Student: The target is Ferredoxin III from Pseudomonadota, and the binder is a 74-residue minibinder.
Target sequence: MQTQTRDGRAWTPDYLLAIDARVCIGCGRCYKVCGRGVMTLMGVTDEDELVDPDEDDIERKVMALVDAGACIGCGACARVCPTNCQRHGAA
Starting binder, our first baseline: GDLVEAIAEIFADPDIPLLILLEIGNSFIKNVLKDDDDDDDDEEMVEAMIALASELLDGDIAEKIKAVYAKAKG

In silico complex, binder last:
């Protein structure tokens, strides 16, 4: 999606490229603000495997990037994230 | 942190194009209202976001967001 800033400058999308599962706390704020399906909640096992968050044997929950192609680079998820677990950049 | 406050900062950012802000607002509404959890806080948050859009954005953009909300509520 090519758009301009309000004063007519070229706007550069800042796409979500990665979520660091070691840093993410699983709060879901990014998921709530991004309705495009780019990330979703996952469970993490004691062997660091990502599984369905409803599995019985998970150690913790994190957000996982599952559809990078749906991202429009709006940056909203970065602004609501309480940690520095996300990496953004040019596609 | 307060999610509504973060949304206010997003809507106030002059570097973010209005069409991108529209997509953020519409996606937020659709996502929150798809939630199977009947959480009254979610509706209050959407209504607070719409009020912020009305104050901070072009009225045409705010009206489009309101229309999406009205349709999603059914």
């Amino acid at each position: 999606m090519q758009t301009q800033t309000r004063d007519g400058r070229a706007w550069t999308p800042d796409y979500l490229l990665a979520i660091d599962a070691r840093v993410c706390i699983g709060c879901g704020r990014c998921y709530k603000v991004c309705g495009r399906g780019v990330m979703t909640l996952m469970g993490v096992t004691d062997e660091d495997e990502l599984v369905d968050p409803d599995e019985d044997d998970i150690e913790r929950k994190v957000m996982a990037l599952v559809d990078a192609g749906a991202c429009i680079g709006c940056g909203a998820c970065a602004r609501v994230c309480p940690t520095n677990c996300q990496r953004h950049g040019a596609a | 942190g307060d999610l509504v406050e973060a949304i206010a900062e997003i809507f106030a950012d002059p570097d973010i194009p209005l069409l991108i802000l529209l997509e953020i607002g519409n996606s937020f509404i659709k996502n929150v209202l798809k939630d199977d959890d009947d959480d009254d806080d979610d509706e209050e948050m959407v209504e607070a976001m719409i009020a912020l859009a009305s104050e901070l954005l072009d009225g045409d953009i705010a009206e489009k967001i309101k229309a999406v909300y009205a349709k999603a509520k059914g």

Tutor: Everything we say about structure or binding here is a computed prediction of interface quality, and no experiment stands behind it.

Student: The first mutant carries I10->V in helix 1, P17->M in the loop after it and L18->E at the start of helix 2. What becomes of it?

Tutor: It is computed to be unfavorable, so the baseline stays. In the baseline, binder I10 packs against target A76 and R79, P17 against target T3, Q4 and W11, and L18 against target R6. The mutant has no pose reliable enough to show what replaces those contacts. All three replacements alter apolar side chains that touch the target, and V10 is smaller than I10, so lost packing is a likely reason. The group can't tell us which one matters most.

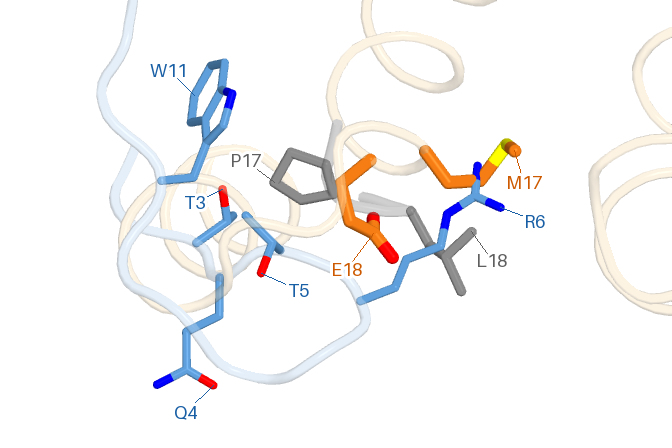
Binder P17->M and L18->E laid onto the earlier design's pose, with old side chains in gray, new ones in orange and target T3, Q4, T5, R6 and W11 in blue. Each close-up shows one of several predicted models, with close polar atoms joined by dashes; the text goes by what most predictions agree on, which may be fewer bonds.

Student: Next, L3->W in helix 1, D15->N in the loop and D42->Y in helix 3, all on the same baseline. How does that mutant fare?

Tutor: The trio is computed to be unfavorable, and the baseline is kept. Binder L3 packs on target K32 and V80, while D15 and D42 form salt bridges with target R9 and K32. N15 and Y42 are both neutral, so the mutant probably gives up two charge pairings. Its placement is too uncertain to show what W3 does.

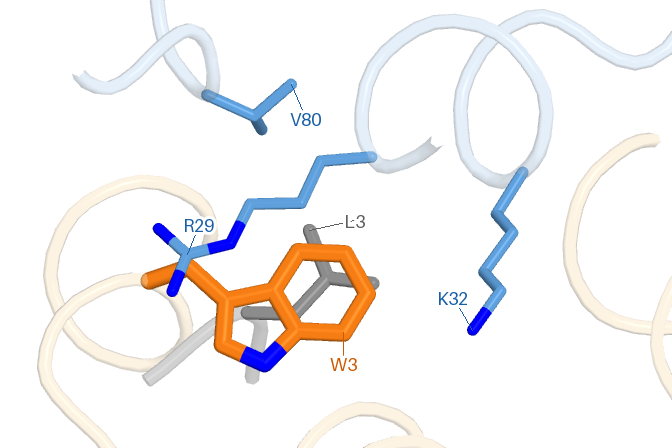
Binder L3->W beside target R29, K32 and V80.

Student: What about L3->R and A6->E in helix 1, together with P17->A in the loop?

Tutor: This mutant is computed to be strongly unfavorable, and nothing carries forward. The baseline's L3 rests on target K32 and V80, A6 on target V80, and P17 on target T3, Q4 and W11. The prediction doesn't settle on a dependable arrangement for the new side chains. R3 would bring a positive charge to a spot beside target K32, also positive, and that repulsion may contribute. The other two replacements could be just as responsible.

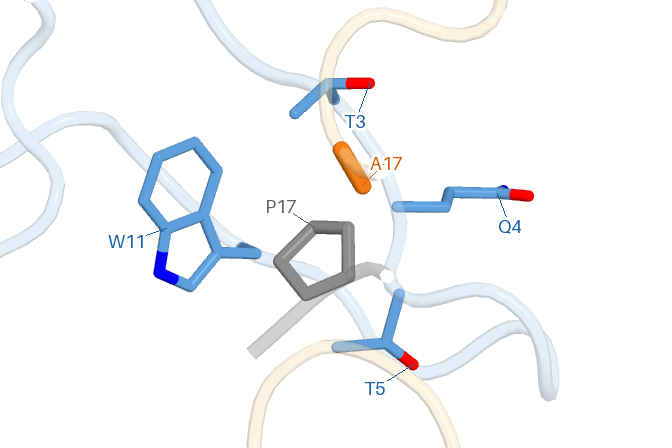
Binder P17->A beside target T3, Q4, T5 and W11.

Student: Now two replacements in helix 2, E23->W and S27->N, plus D42->E in helix 3. Does the mutant hold up?

Tutor: It is computed to be unfavorable, so we keep the baseline. Binder E23 does two jobs: it packs on target M1 and I72, and it pairs with the positive charge of target R36. W23 can't make that salt bridge, which is a plausible part of the loss. S27 normally sits against target G35, and D42 pairs with target K32. E42 keeps its negative charge, so charge alone gives no reason to blame it. The mutant's own contacts can't be read with confidence.

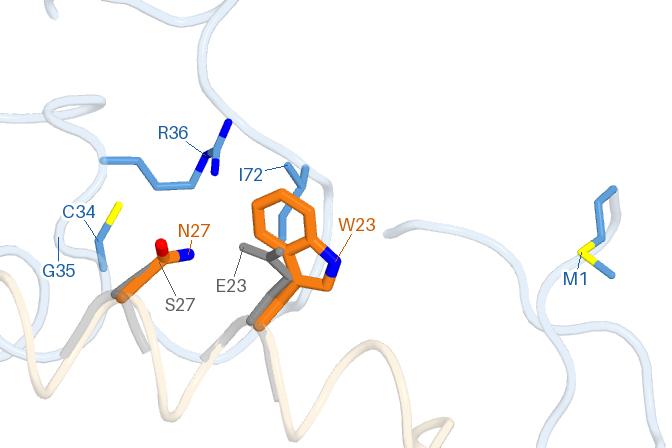
Binder E23->W and S27->N beside target M1, C34, G35, R36 and I72.

Student: The next mutant combines I7->T in helix 1, D15->W in the loop and L19->T in helix 2. What is predicted?

Tutor: A strongly unfavorable result is computed, and the baseline remains. Binder I7 packs on target V33, D15 forms a salt bridge with target R9, and L19 only grazes target T3. T7 is more polar than isoleucine and W15 has no charge, so an apolar contact and a charge pairing are both put at risk. That is an inference, since the model offers no trustworthy pose for the mutant.

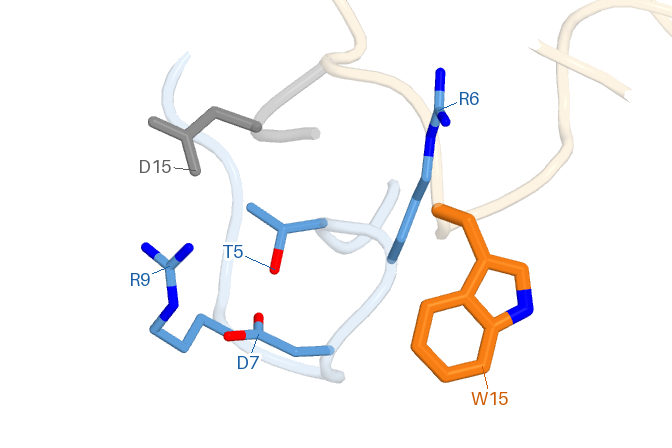
Binder D15->W laid onto the earlier design's pose, near target T5, R6, D7 and R9.

Student: Suppose only two acidic residues change: D15->T in the loop and E23->R in helix 2.

Tutor: The pair is computed to be strongly unfavorable, and neither replacement is kept. In the baseline, D15 pairs with target R9 and E23 with target R36, while E23 also packs on target M1 and I72. T15 is neutral, and R23 would place a positive charge near a positive one. Losing one attraction and turning another into repulsion probably explains much of the result, though the mutant's actual contacts remain unclear.

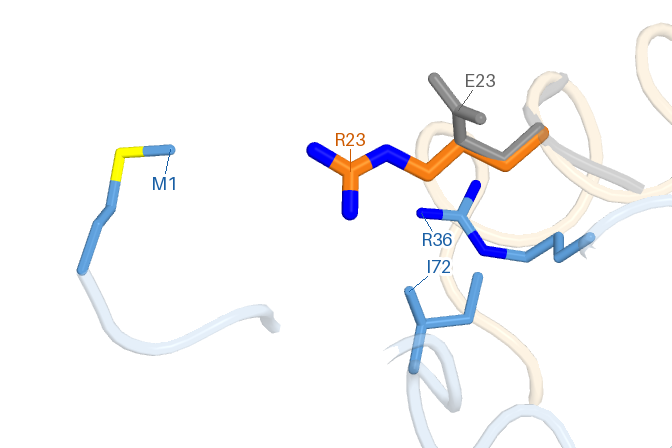
Binder E23->R beside target M1, R36 and I72.

Student: Helix 2 again, with S27->N and V32->Q. Where does that leave us?

Tutor: It is computed to be neither favorable nor unfavorable, about level with the baseline, which therefore stays. This time the contacts can be read. Binder N27 still packs on target G35 and adds target R36. V32 packs on target K32, whereas Q32 makes a hydrogen bond to that residue's backbone. Meanwhile, binder D42 loses its salt bridge with target K32. The gains and the loss may roughly cancel.

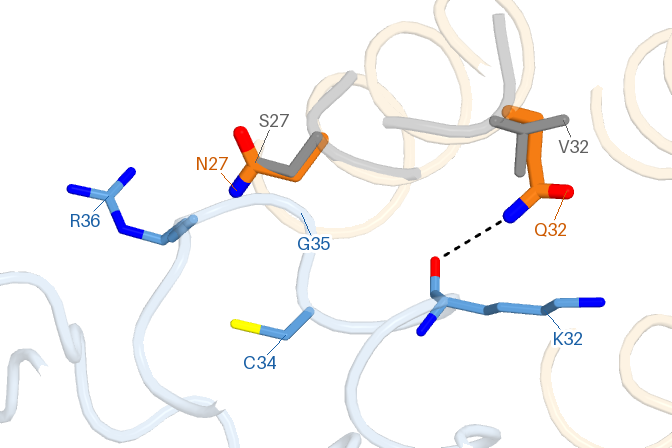
Binder S27->N and V32->Q beside target K32, C34, G35 and R36.

Student: And D2->E in the first loop with I20->V in helix 2?

Tutor: Again the computed result is neutral, and the baseline doesn't change. Binder D2 only brushes target R29, while E2 forms a salt bridge with it. I20 packs on target M1, W11 and C74; the smaller V20 keeps W11 and C74 but loses M1. Elsewhere, binder D13 no longer packs on target R79. A new charge pairing set against some lost packing would fit a result this even.

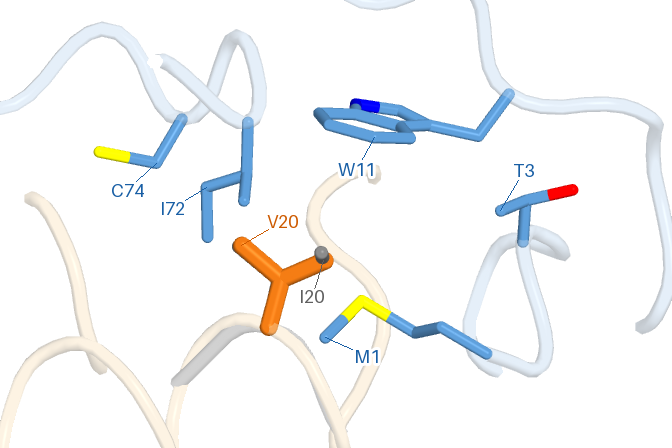
Binder I20->V beside target M1, T3, W11, I72 and C74.

Student: Next come A6->D in helix 1, I16->M in the loop and I50->V in helix 3. Is anything gained?

Tutor: Yes, the mutant is computed to be favorable, and all three replacements enter the new baseline. Binder A6 packed on target V80; D6 instead forms a salt bridge with target R29. I16 had only slight contact with target R6, W11 and R79, while M16 makes a hydrogen bond to R6 through its own backbone. Binder L3 now also packs on target R29. Position 50 has no lasting contact before or after. The new charge pairing at D6 is a reasonable explanation, but the three replacements aren't tested apart.

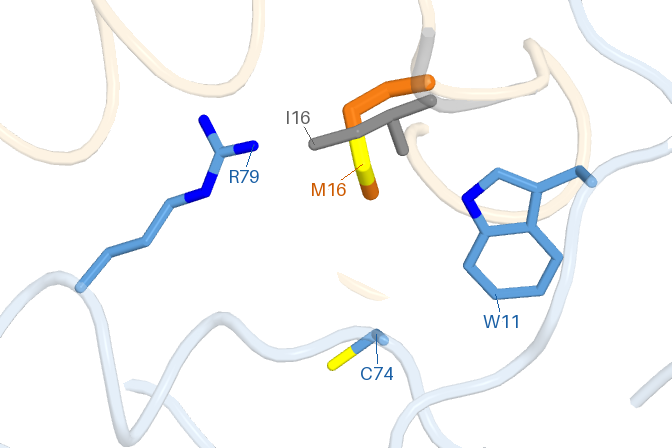
Binder I16->M beside target W11, C74 and R79.

Student: On that baseline, try L3->G in helix 1, D37->E in a loop and L56->V in helix 3.

Tutor: That is computed to be strongly unfavorable, and the baseline holds. Binder L3 packs on target R29, K32 and V80, and G3 keeps no steady contact with any of them. Binder I7 also loses its packing on target V33. Position 37 doesn't contact the target before or after, and position 56 just grazes target R6 in both versions. The contacts therefore point to L3->G, probably because glycine has no side chain to fill the space.

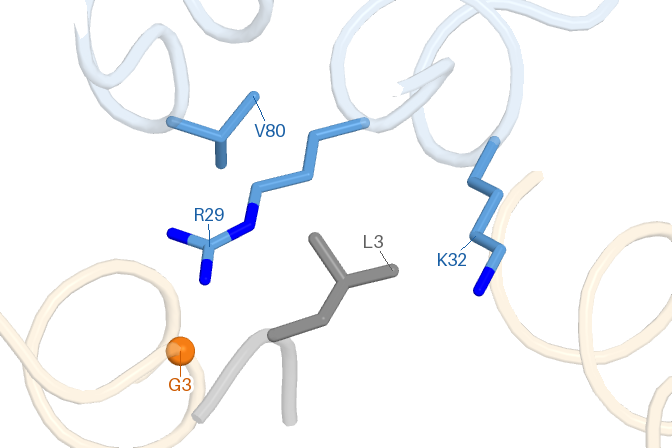
Binder L3->G beside target R29, K32 and V80.

Student: What if two larger aromatic side chains go in, P17->F in the loop and I24->W in helix 2?

Tutor: The mutant is computed to be strongly unfavorable, so both are dropped. Binder P17 packs on target T3, Q4 and W11, and I24 on target C74 and A76. Both newcomers are much bulkier, and crowding is a likely problem. With no settled pose to inspect, we can't divide the blame between them.

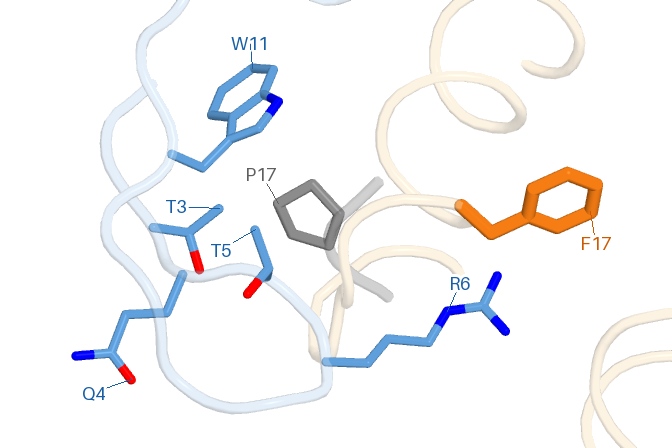
Binder P17->F laid onto the earlier design's pose, near target T3, Q4, T5, R6 and W11.

Student: Then F11->D at the end of helix 1, with E23->N in helix 2?

Tutor: This one too is computed to be strongly unfavorable, and the baseline is unchanged. Binder F11 reaches target R6 through a backbone hydrogen bond, so its side chain isn't the source of that contact. E23 pairs with target R36 and packs on target I72. N23 is polar but uncharged, so it can't replace the salt bridge, which may explain part of the drop. What D11 contributes is unclear, because the predicted placement isn't dependable.

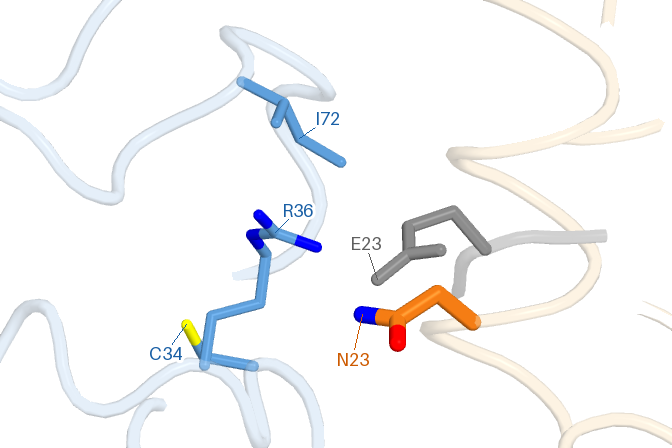
Binder E23->N beside target C34, R36 and I72.

Student: S27->N and V32->Q come back on the current baseline, now joined by M45->E in helix 3. Does the company change anything?

Tutor: The trio is computed to be favorable and becomes the baseline. Binder N27 has only light contact with target C34, G35 and R36, and Q32 packs on target K32 as V32 did. M45 merely grazed target K32, whereas E45 forms a salt bridge with it. Binder D42 loses its own bridge to that same lysine, so one acidic partner seems to take over from another. E45 may be what tips the balance, but the baseline also differs from the one where the pair came out neutral, so this isn't a clean test.

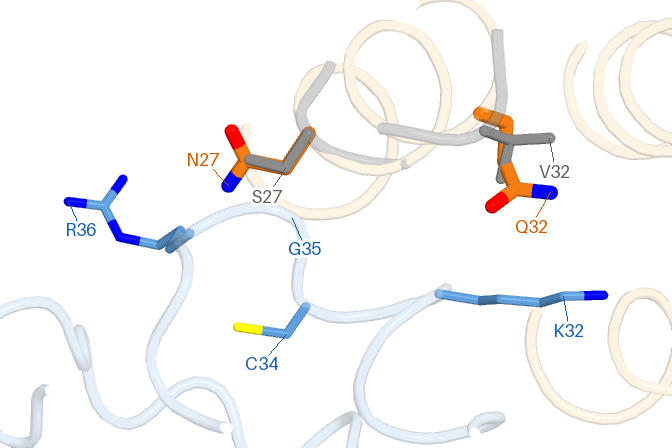
Binder S27->N and V32->Q beside target K32, C34, G35 and R36.

Student: From here, I7->V in helix 1, P17->T in the loop and E23->F in helix 2?

Tutor: Computed to be strongly unfavorable, the mutant is set aside. Binder I7 packs on target V33, P17 on target T3, Q4 and W11, and E23 on target M1 and I72 while pairing with target R36. F23 is apolar and gives up that charge pairing, a likely cost. V7 is a milder change, smaller but still apolar. No reliable pose shows how the three combine.

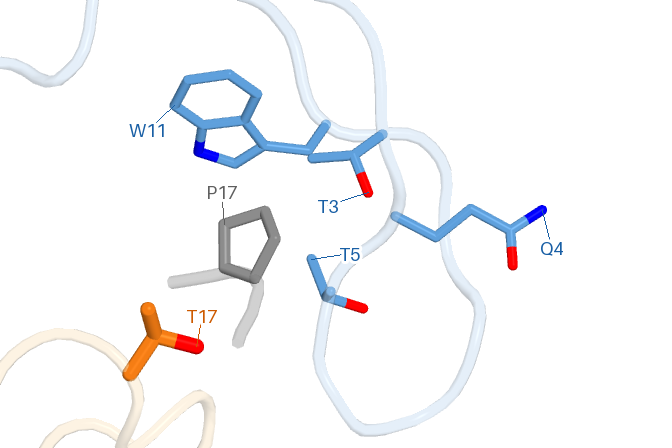
Binder P17->T beside target T3, Q4, T5 and W11.

Student: D2->E and I20->V also return, on the present baseline. Same answer as before?

Tutor: No, here the pair is computed to be favorable, and it joins the baseline. Binder I20 packs on target M1, T3, W11 and C74, and V20 keeps only W11 and C74. E2 just touches target R29, as D2 did, without the salt bridge seen earlier. The listed contacts don't explain the improvement. The lesson is that a replacement's value can depend on the rest of the design.

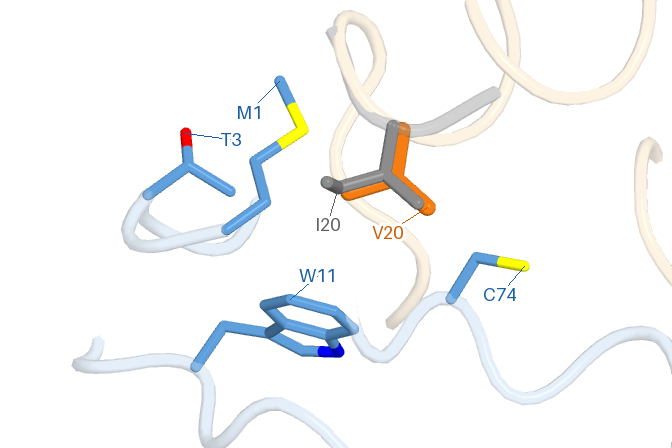
Binder I20->V beside target M1, T3, W11 and C74.

Student: Helix 3 next: E43->V, E44->A and M49->A.

Tutor: The mutant is computed to be strongly unfavorable, and the baseline stays. None of these three binder positions has a steady contact with the target, before or after. The contacts give no reason for so large a drop, so it's better left unexplained than pinned on the interface.

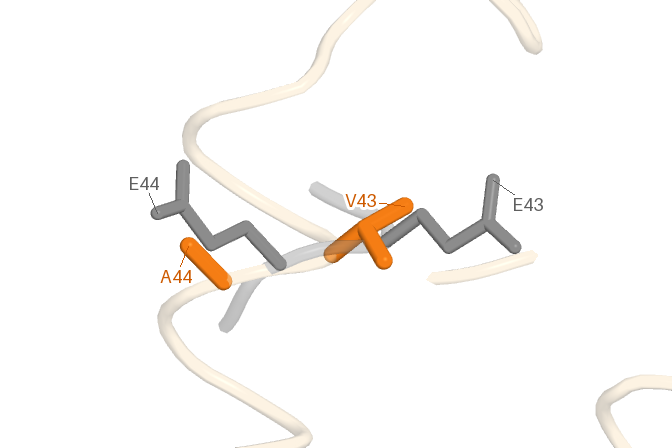
Binder E43->V and E44->A in helix 3, with no target residue close enough to be drawn.

Student: And P17->D in the loop with L18->A and Q32->F in helix 2?

Tutor: That mutant is computed to be strongly unfavorable, so the baseline is again retained. Binder P17 packs on target T3, Q4 and W11, L18 on target R6, and Q32 on target K32. D17 puts a charge where an apolar side chain sat, and A18 is much smaller than leucine, so packing probably suffers. The new contacts can't be trusted, and F32 can't be judged separately.

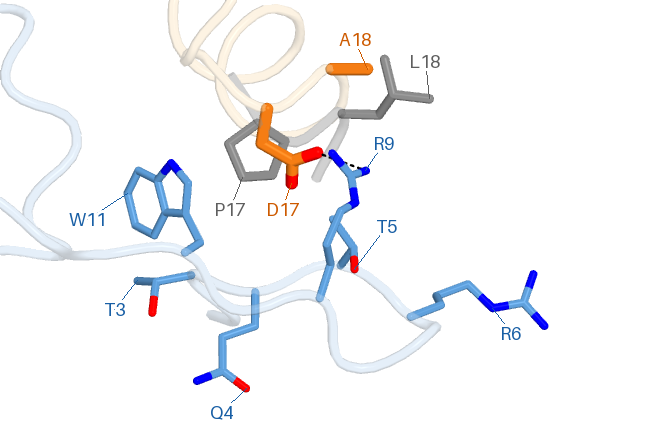
Binder P17->D and L18->A beside target T3, Q4, T5, R6, R9 and W11.

Student: Which design is the overall best, then?

Tutor: It's the baseline that came from adding D2->E and I20->V, computed to be strongly favorable compared with the starting design.
Final binder: GELVEDIAEIFADPDMPLLVLLEIGNNFIKNQLKDDDDDDDDEEEVEAMVALASELLDGDIAEKIKAVYAKAKG

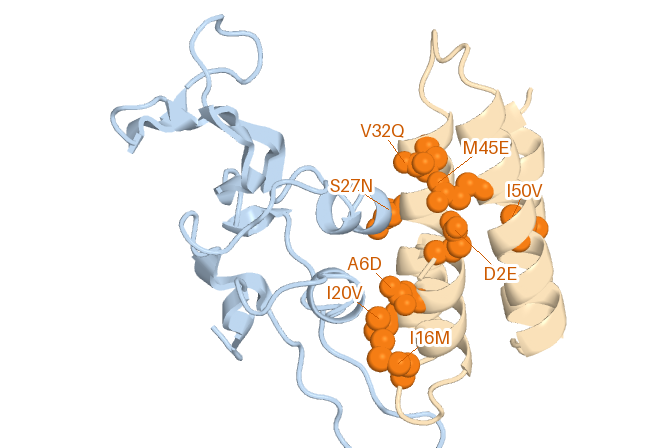
The whole final complex, with the target in pale blue, the binder in pale orange and the side chains that differ from the start as orange spheres.

Student: So what does this target want from a binder?

Tutor: The predictions favor an apolar core ringed by acidic side chains. In the core, binder L3, I7 and F28 pack around target K32 and V33, with L3 also reaching R29 and V80. I10 and I24 meet target A76, and V20 and I24 meet C74. P17 covers target T3, Q4 and W11. Keep these side chains apolar and close to their present size. L3->G gives the clearest warning, while M, A, F, T and D at position 17 all appear in unfavorable mutants, though always alongside other replacements.

Around that core, the target offers positive charges. Binder D6 pairs with target R29, D13 with R79, D15 with R9 and E23 with R36. At position 23, W, R, N and F all come out unfavorable in combination, so an acid that can also pack looks best there. Position 15 tells a similar story with N, W and T. An acid isn't welcome everywhere, though: A6->D belongs to a favorable group, while A6->E and L18->E sit in unfavorable ones.

Near target K32, polar Q32 is tolerated. E45 pairs with that lysine when first introduced, but the bridge isn't among the final design's contacts, so hold that lesson loosely. Above all, avoid positive charge facing the target's arginines and lysine, avoid emptying the apolar core, and don't assume that positions away from the interface are free to change.